# Shaping a minibinder against ThiS

The target is the thiamine biosynthesis protein ThiS from Saprospira grandis, or possibly one domain of it. Its site is a patch of largely nonpolar strands bordered by loops and a short helical stretch.

Target sequence: MLQDSHTYAIKEPPKLLSSMPNAIQIFLNGQAMSCPQNYSLFQLLQQLKKENEGGLALALNQEVIPKALWANTFLKNQDQVLLITATQGG

The starting binder, 76 residues long: QEFFFFSNAYLFEAKRFVSHMVAEFRNREKMSIKQYKQAFKIVQKVFKKNPEFYEELSERRQKDLKKIEKYLKENQ

In silico complex, binder last:
């Protein structure tokens, strides 16, 4: 019964750091989510598979953001994103 | 020139944001009351910072905004 050497083997790699060492938290339509540091609004839409969807309107921290600025508007920790889609009922 | 272009893009997108909020209000399937309140506050901030934008909205759109405001007050 000498297989247990856990006293000197408490070296789980810091996997959280390797997964998202610089992750930030944002709020999308009130729901918390993690995203990489320096993510743009356009990259967020790509993650949601909505980057080519027409009929989207987007606000960041209570400010409307024109589509032309989505690729150059970068998210920060605790940012509030409101995404409105104009879809038909169905 | 750049300032005027940027202001026109902002106004255009603000009009789209209002239209989308009105469409979501009619459907009522995608946004909660809390989310509608957040969207309406955003629109109000846009009007406060850009009063000419509200005056340039159609009468129909202005009526739509008043209906949404009433709905949100009645459902709070």
């Amino acid at each position: 019964m000498l297989q247990d050497s856990h006293t000197y083997a408490i070296k789980e790699p810091p996997k959280l750091l390797s997964s998202m060492p610089n992750a930030i938290q944002i709020f999308l339509n009130g729901q918390a989510m993690s995203c990489p540091q320096n993510y743009s609004l356009f990259q967020l839409l790509q993650q949601l598979k909505k980057e080519n969807e027409g009929g989207l309107a987007l606000a960041l921290n209570q400010e409307v953001i024109p589509k032309a600025l989505w690729a150059n508007t970068f998210l920060k920790n605790q940012d509030q994103v409101l995404l409105i889609t104009a879809t038909q009922g169905g | 020139q750049e300032f005027f272009f940027f202001s026109n893009a902002y106004l255009f997108e603000a009009k789209r944001f209002v239209s989308h909020m009105v469409a979501e209000f009619r459907n009522r399937e995608k946004m909660s009351i809390k989310q509608y309140k957040q969207a309406f506050k955003i629109v109000q901030k846009v009007f406060k910072k850009n009063p000419e934008f509200y005056e340039e909205l159609s009468e129909r759109r202005q009526k739509d905004l008043k209906k949404i405001e009433k709905y949100l007050k009645e459902n709070q």

At the start, binder helix 1 lies across target Ala57, Ala59, Val64 and Ile84, while helix 2 meets the polar target residues Asn29, Gln62 and Glu63. All structures and effects on binding are computational predictions, not measurements. Each mutant is made from the best design so far, called the parent, and edits always refer to the binder. Because edits come in groups, explanations that single one out are inferences.

## The two helices and their connecting loop

Should Phe17Thr/Glu24Asp be carried forward? No; the pair is predicted to weaken binding. In the parent's helix 1, Phe17 covers target Ala57, Leu58, Ala59, Val64 and Ile84, and Glu24 also rests against that isoleucine. The mutant cannot be placed reliably, so its contacts are unknown. A small, polar threonine is probably a poor substitute for a broad ring on this nonpolar surface.

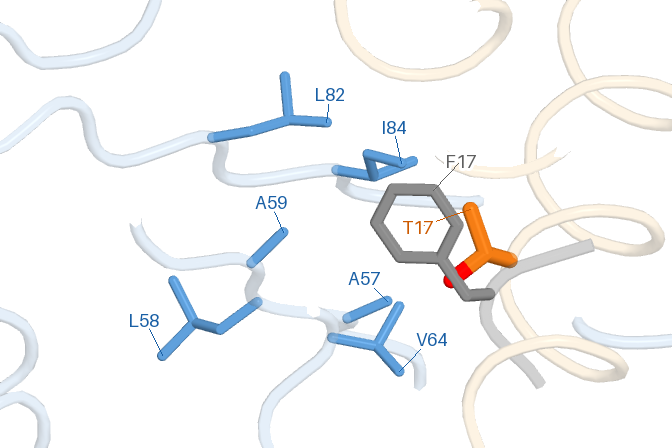
Phe17Thr, with the old side chain gray, the new one orange and target residues, including Ala57, Val64 and Ile84, blue. Only one of the repeated predictions is pictured each time, with dashes for its possible hydrogen bonds; a bond that most other predictions lack is treated as absent in the text.

After Ala14Ser/His20Leu, does the binder attach better? Yes, it is predicted to, and this mutant becomes the parent. His20 in helix 1 hydrogen-bonds to the backbone of target Gly55. Leucine gives up that bond and contact with target Thr85, but still lies against target Gly55, Leu56, Ala57, Ile84 and Ala86, a surface that plausibly suits a hydrocarbon side chain. Binder position 14 only grazes target Val64 either way, and binder Phe17 loses target Leu58.

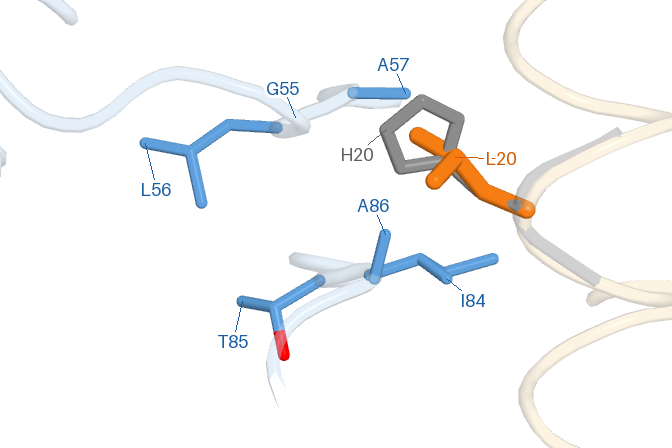
His20Leu beside target Gly55, Leu56, Ala57 and Ile84.

Compared with this parent, does Gln35His/Lys41Gly/Ile42Met improve binding? No, predicted binding declines sharply. In the parent's helix 2, Gln35 hydrogen-bonds to the backbone of target Asn29, while Ile42 leans on target Gln62 and Lys41 brushes it. No dependable arrangement emerges for the mutant. Glycine may loosen the helix, and histidine may fail to reproduce the hydrogen bond.

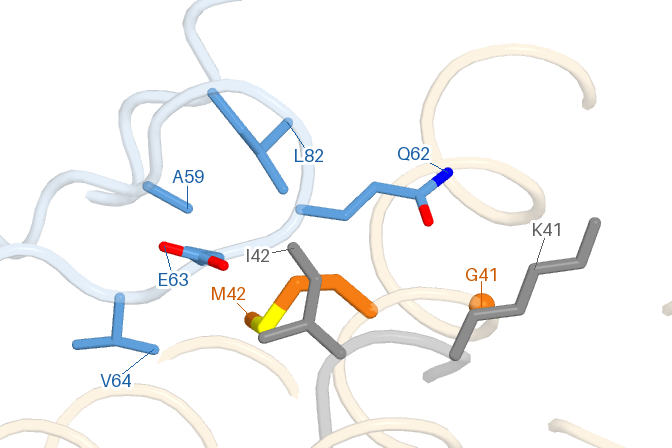
Ile42Met and Lys41Gly near target Ala59, Gln62 and Val64.

Does Met21Arg/Met31Asn belong in the next round? No; it is expected to undermine binding severely. The parent's loop residue Met31 rests on target Ile84, which Met21 in helix 1 just reaches. The mutant's placement is uncertain, but bringing a charge and a polar amide beside a hydrophobic side chain is likely to be costly.

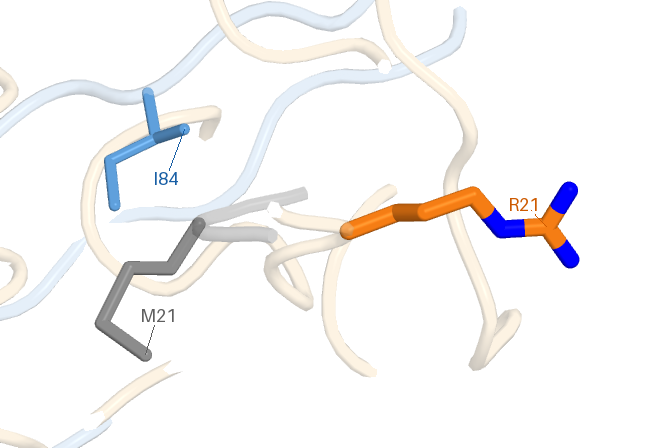
Met21Arg, laid onto the parent's pose, beside target Ile84.

## The nonpolar strands and their rim

With Phe17Ile/Ile42Leu, does the binder hold on better? No, it is modelled to hold less well. Binder Leu42 extends its reach from target Gln62 to target Ala59, Glu63 and Val64. However, binder Ile17 no longer meets target Ala59, and binder Leu20 loses target Ala57. Wider contact from helix 2 apparently does not compensate for removing the ring.

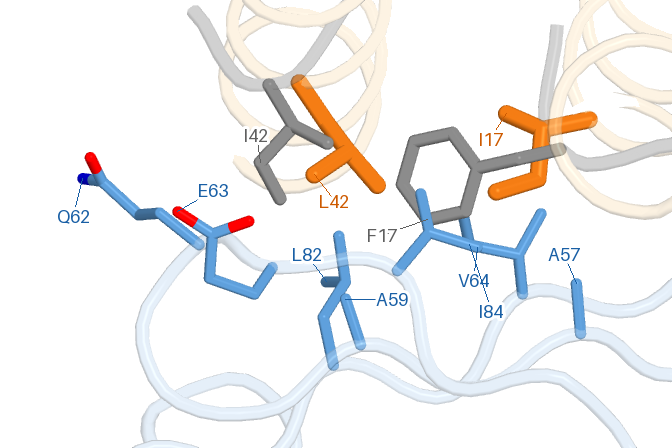
Phe17Ile and Ile42Leu with target Ala57, Ala59, Gln62 and Val64.

Is binding improved over the parent by Leu20Asp/Val46Phe? No, computed binding falls steeply, and the mutant finds no convincing position. Aspartate puts a charge where binder Leu20 covers target Leu56, Ala57 and Ile84, and stripping water from it there is probably unfavorable. Binder Val46 in helix 2 only skims target Val64, though a bulky ring could crowd that spot.

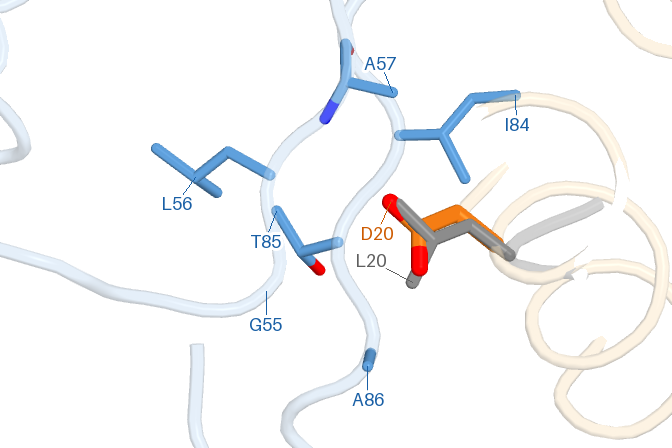
Leu20Asp, overlaid on the parent's pose, with target Leu56, Ala57 and Ile84.

Should Arg16Val/Lys41Gln be kept? Yes; the pair is predicted to boost binding and gives the new parent. In helix 1, Val16 gives up arginine's hydrogen bond to the backbone of target Leu56 and only lightly touches target Leu56 and Ala57. In helix 2, Gln41 turns a faint contact with target Gln62 into a hydrogen bond, which amides readily form with each other. Binder Phe17 also gains target Leu82. These gains may outweigh the lost bond.

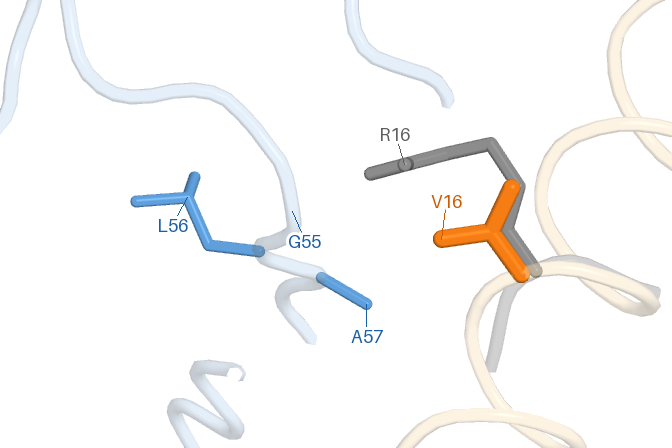
Arg16Val next to target Gly55, Leu56 and Ala57.

Does the binder attach better after Phe17Tyr/Lys30Arg? No, it is predicted to attach far less well. Binder Tyr17 keeps most of the ring's contacts but loses target Leu82. In the binder's loop, position 30 trades contact with target Gln88 for glancing touches on target Thr85 and Thr87, while binder Met21 settles against target Ile84. These modest shifts hardly explain so large a drop, although burying tyrosine's hydroxyl might.

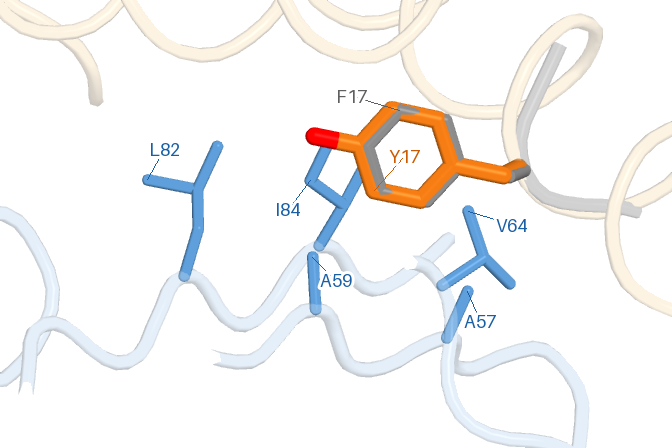
Phe17Tyr among target Ala57, Ala59, Val64, Leu82 and Ile84.

Set against the parent, does Glu13Asn/Gln38Lys/Val46Ala bind better? No, modelled binding is much weaker. Asn13 in helix 1 stays on target Pro66 and adds a hydrogen bond to the backbone of target Lys67. In helix 2, Lys38 makes only marginal contacts, Ala46 loses its light touch on target Val64, and Ile42 gains target Leu82. The contacts do not account for the decline, a reminder that an added hydrogen bond guarantees nothing.

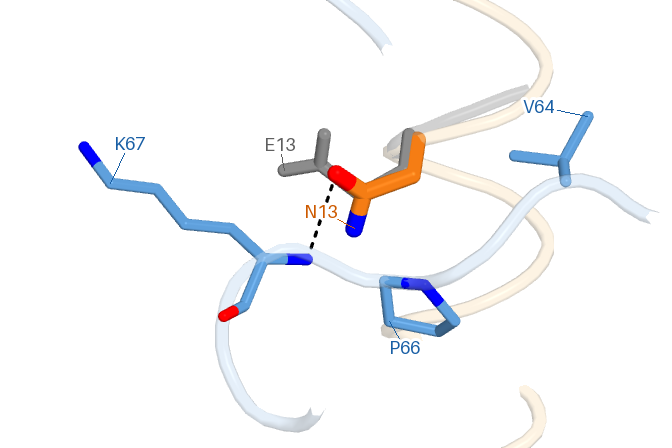
Glu13Asn near target Val64, Pro66 and Lys67.

Is Leu20Ile/Met21Leu/Ile42Thr worth carrying forward? Yes; it is expected to strengthen binding, and the mutant takes over as parent. Binder Ile20 keeps leucine's partners and adds target Thr85, while binder Leu21 still only grazes target Ile84. Binder Thr42 reaches target Ala59 as well as Gln62, though binder Phe17 loses target Leu82. With both a methyl and a hydroxyl, threonine may suit this border between nonpolar and polar surface.

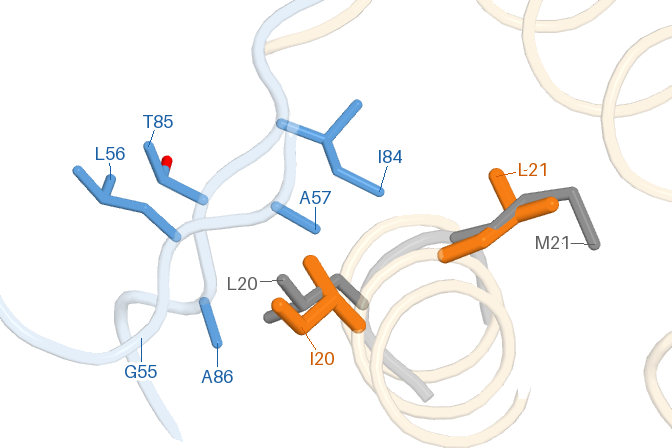
Leu20Ile and Met21Leu with target Leu56, Ala57, Ile84 and Thr85.

## Helix 2 and the early turns of helix 1

After Gln35Leu/Ala39Pro, is the binder's grip better? No, its predicted grip is far poorer. The parent's Gln35 lies against target Asn29 and Leu82, whereas leucine finds no lasting partner. Binder Pro39 does meet target Leu82, but proline lacks a backbone amide hydrogen and may distort helix 2. That would fit the wider losses: binder Lys30's hydrogen bond to target Thr85, binder Met31's contact with target Ile84, and binder Thr42's with target Ala59.

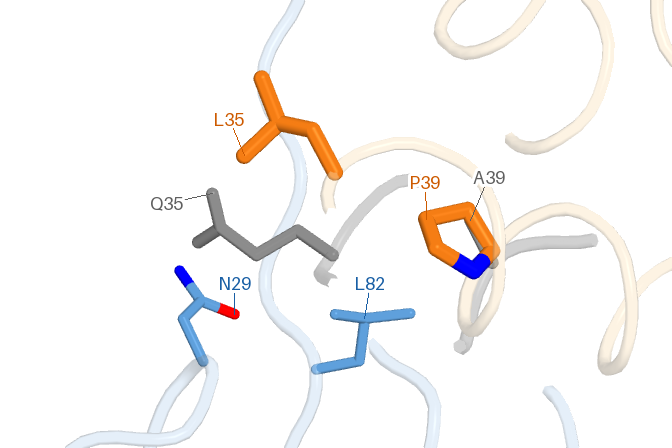
Ala39Pro and Gln35Leu beside target Asn29 and Leu82.

Does Tyr10Phe/Phe17Leu improve on the parent's binding? No, computed binding drops greatly. Phe10 in helix 1 sits more firmly on target Val64, but binder Leu17 loses target Ala59 and Val64. Elsewhere in the binder, Ile20 loses target Leu56, Lys30 loses its hydrogen bond, and Gln35 moves from target Leu82 to Ile84. Leucine is hydrophobic but seems unable to span what the flat ring covers.

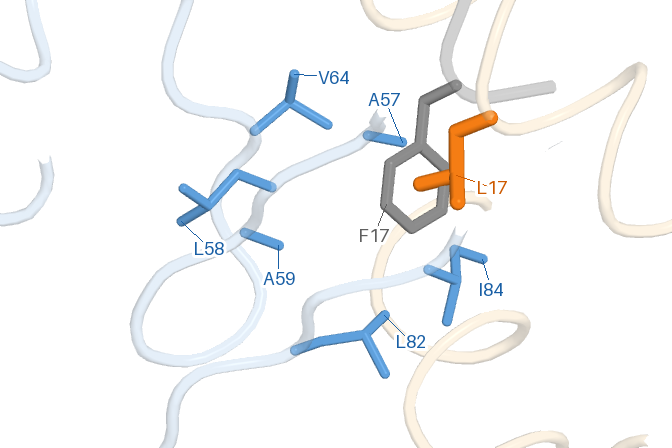
Phe17Leu over target Ala57, Ala59, Val64 and Ile84.

Should Ala9Val/Ser14Trp/Lys45Leu be adopted? No; it is predicted to damage binding badly. Leu45 in helix 2 still meets target Gln62 but cannot form lysine's salt bridge with target Glu63, a likely cost. In helix 1, Val9 moves snugly against target Pro66, while Trp14, for all its bulk, only brushes target Val64. Binder Lys30, Gln35 and Thr42 also lose their links to target Thr85, Leu82 and Ala59, respectively.

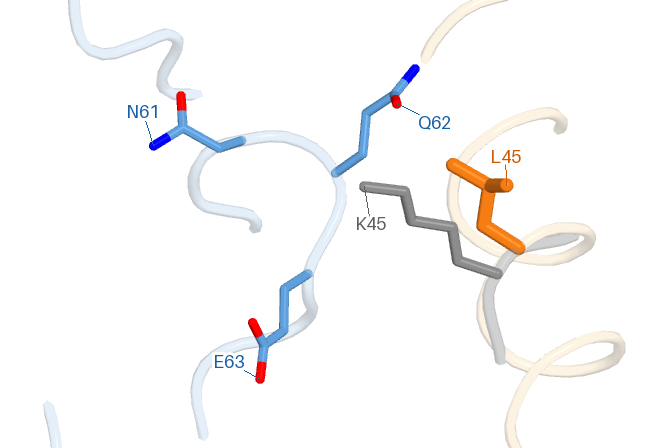
Lys45Leu next to target Asn61, Gln62 and Glu63.

With Glu13Ser/Leu21Ala/Lys49Ala, does the binder attach more firmly? No, it is expected to attach much more weakly, and no trustworthy complex emerges. In the parent, Glu13 lies along target Pro66 and Lys67, Leu21 skims target Ile84, and Lys49 in helix 2 forms a salt bridge with target Glu63. Shortening them all probably removes both surface cover and charge pairing.

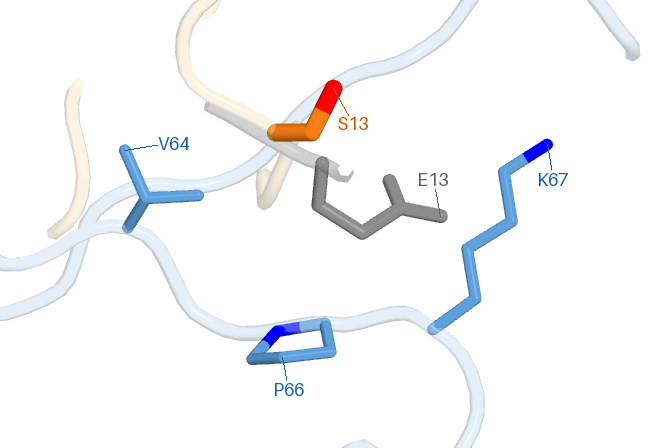
Glu13Ser, placed on the parent's pose, near target Val64, Pro66 and Lys67.

## Helix 1 and the surface around target Ile84 and Thr85

Relative to the parent, does Phe17Ala/Arg26Gln/Lys30Gly show improved binding? No, predicted binding declines steeply, and the mutant's position is unresolved. Alanine removes the ring from the target's nonpolar strands. Glycine removes the side chain of binder Lys30, a residue that hydrogen-bonds to target Thr85 and lies against Thr87. Binder Arg26 scarcely reaches target Gly90. Given the earlier mutants, the missing ring is the leading suspect.

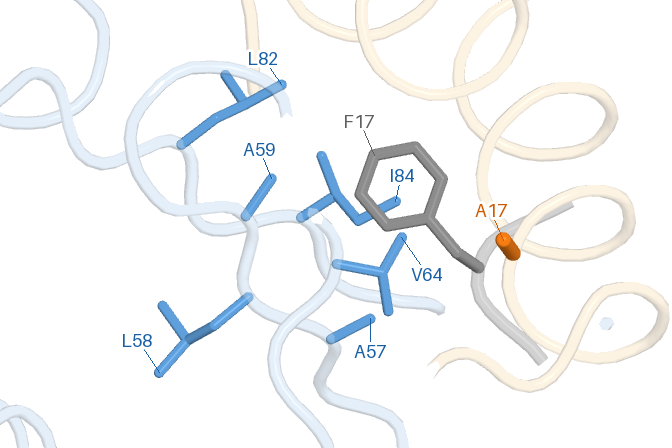
Phe17Ala, superimposed on the parent's pose, with target Ala57, Ala59, Val64 and Ile84.

Does Ala9Arg/Glu24Leu/Gln38Asn merit a place in the design? No; it is computed to undermine binding heavily. In the parent, Ala9 and Glu24 lightly touch target Pro66 and Thr85, respectively, and Gln38 rests on target Leu82. Arginine might crowd the proline and asparagine might fall short of the leucine, but without a reliable mutant structure the cause stays open.

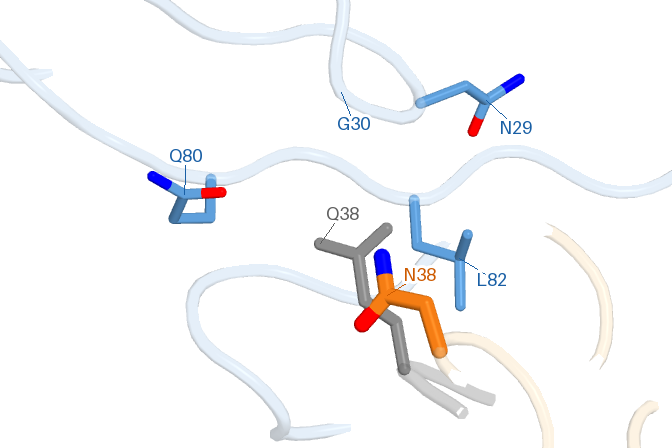
Gln38Asn near target Asn29, Gly30, Gln80 and Leu82.

After Phe17Tyr/Glu24Gln, does the binder hold the target better? No, its modelled hold is far weaker. Binder Tyr17 keeps the same partners as phenylalanine. Binder Gln24 gains a hydrogen bond to the backbone of target Thr85, while binder Lys30 loses its bond to that residue. The contacts explain little, but a second large decline with tyrosine suggests that its hydroxyl is poorly accommodated.

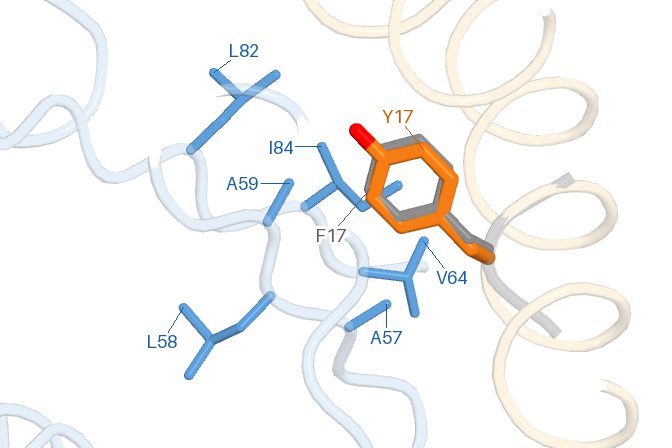
Phe17Tyr against target Ala57, Ala59, Val64 and Ile84.

Compared with the parent, is binding better with Glu13Asp/Phe17Leu/Ile20Thr? No, it is predicted to be much worse. The binder shifts on the target, and its Leu17 and Thr20 retain only target Ile84. Binder Asp13 makes only scattered, faint contacts, binder Lys30 loses its hydrogen bond, and binder Thr42 loses target Ala59. Shrinking both central hydrophobic side chains probably leaves helix 1 poorly anchored.

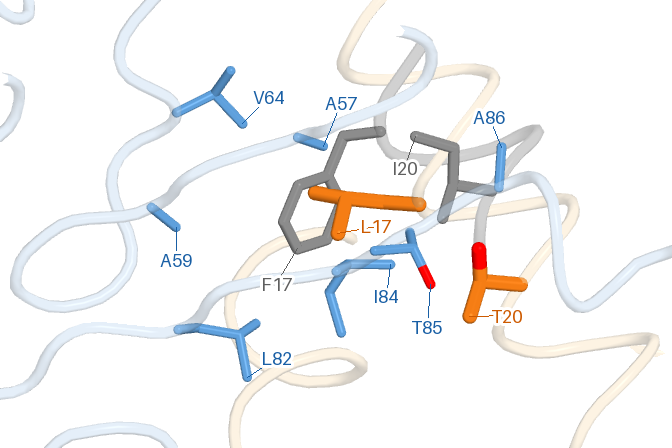
Ile20Thr and Phe17Leu with target Ala57, Val64, Ile84 and Ala86.

Should Ile20Leu/Glu24Gln/Glu29Gly be carried forward? Yes; it is predicted to boost binding, and the edits are kept. Binder Leu20 retains isoleucine's partners except target Thr85, whose backbone now hydrogen-bonds to binder Gln24. Binder loop position 29 has no lasting target contact before or after. Binder Lys30, Met31 and Thr42 lose their links to target Thr85, Ile84 and Ala59, so the contacts only partly explain the gain. Since Gln24 is tolerated here, tyrosine looks the likelier culprit in Phe17Tyr/Glu24Gln.

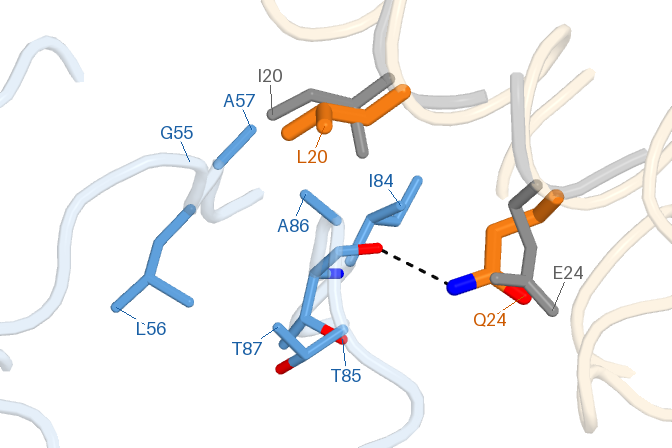
Ile20Leu and Glu24Gln beside target Leu56, Ala57, Ile84 and Thr85.

## The interface as a whole

This last mutant is the best design overall, with far better predicted binding than the start. It carries Ala14Ser/Arg16Val/His20Leu/Met21Leu/Glu24Gln/Glu29Gly/Lys41Gln/Ile42Thr, and its interface is modelled with confidence.

Final sequence: QEFFFFSNAYLFESKVFVSLLVAQFRNRGKMSIKQYKQAFQTVQKVFKKNPEFYEELSERRQKDLKKIEKYLKENQ

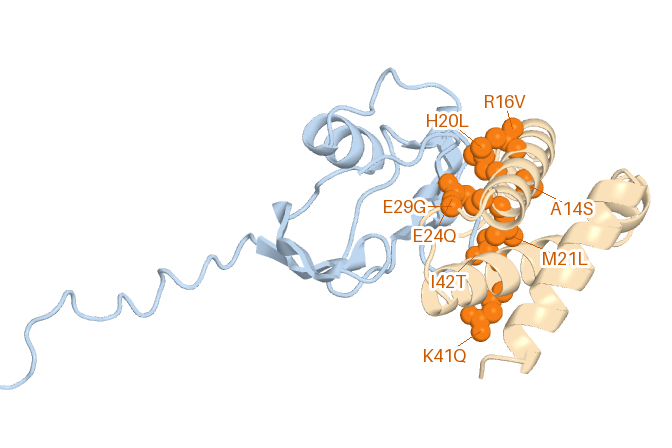
The final complex, with the target pale blue, the binder pale orange and side chains that differ from the start as orange spheres.

The predictions favor a hydrophobic center on binder helix 1. Position 17 is best left as phenylalanine, spanning target Ala57, Ala59, Val64, Leu82 and Ile84; every mutant that replaces it fares worse, although always alongside other edits. Binder position 20 suits leucine or isoleucine, covering target Gly55, Leu56, Ala57, Ile84 and Ala86. Binder Phe6, Ala9, Tyr10 and Glu13 extend the interface over target Val64, Pro66 and Leu69.

Around that center, the predictions favor polar partners: binder Gln24 for the backbone of target Thr85, binder Gln41 and Thr42 for target Gln62, and binder Lys45 and Lys49 for the negative charge of target Glu63. Binder Gln35 and Gln38 cover the edge at target Asn29 and Leu82. The predictions disfavor designs that shrink the central ring or add a hydroxyl to it, put aspartate or threonine at binder position 20, surround target Ile84 with polar groups, remove the salt-bridging lysines, or place glycine or proline within helix 2.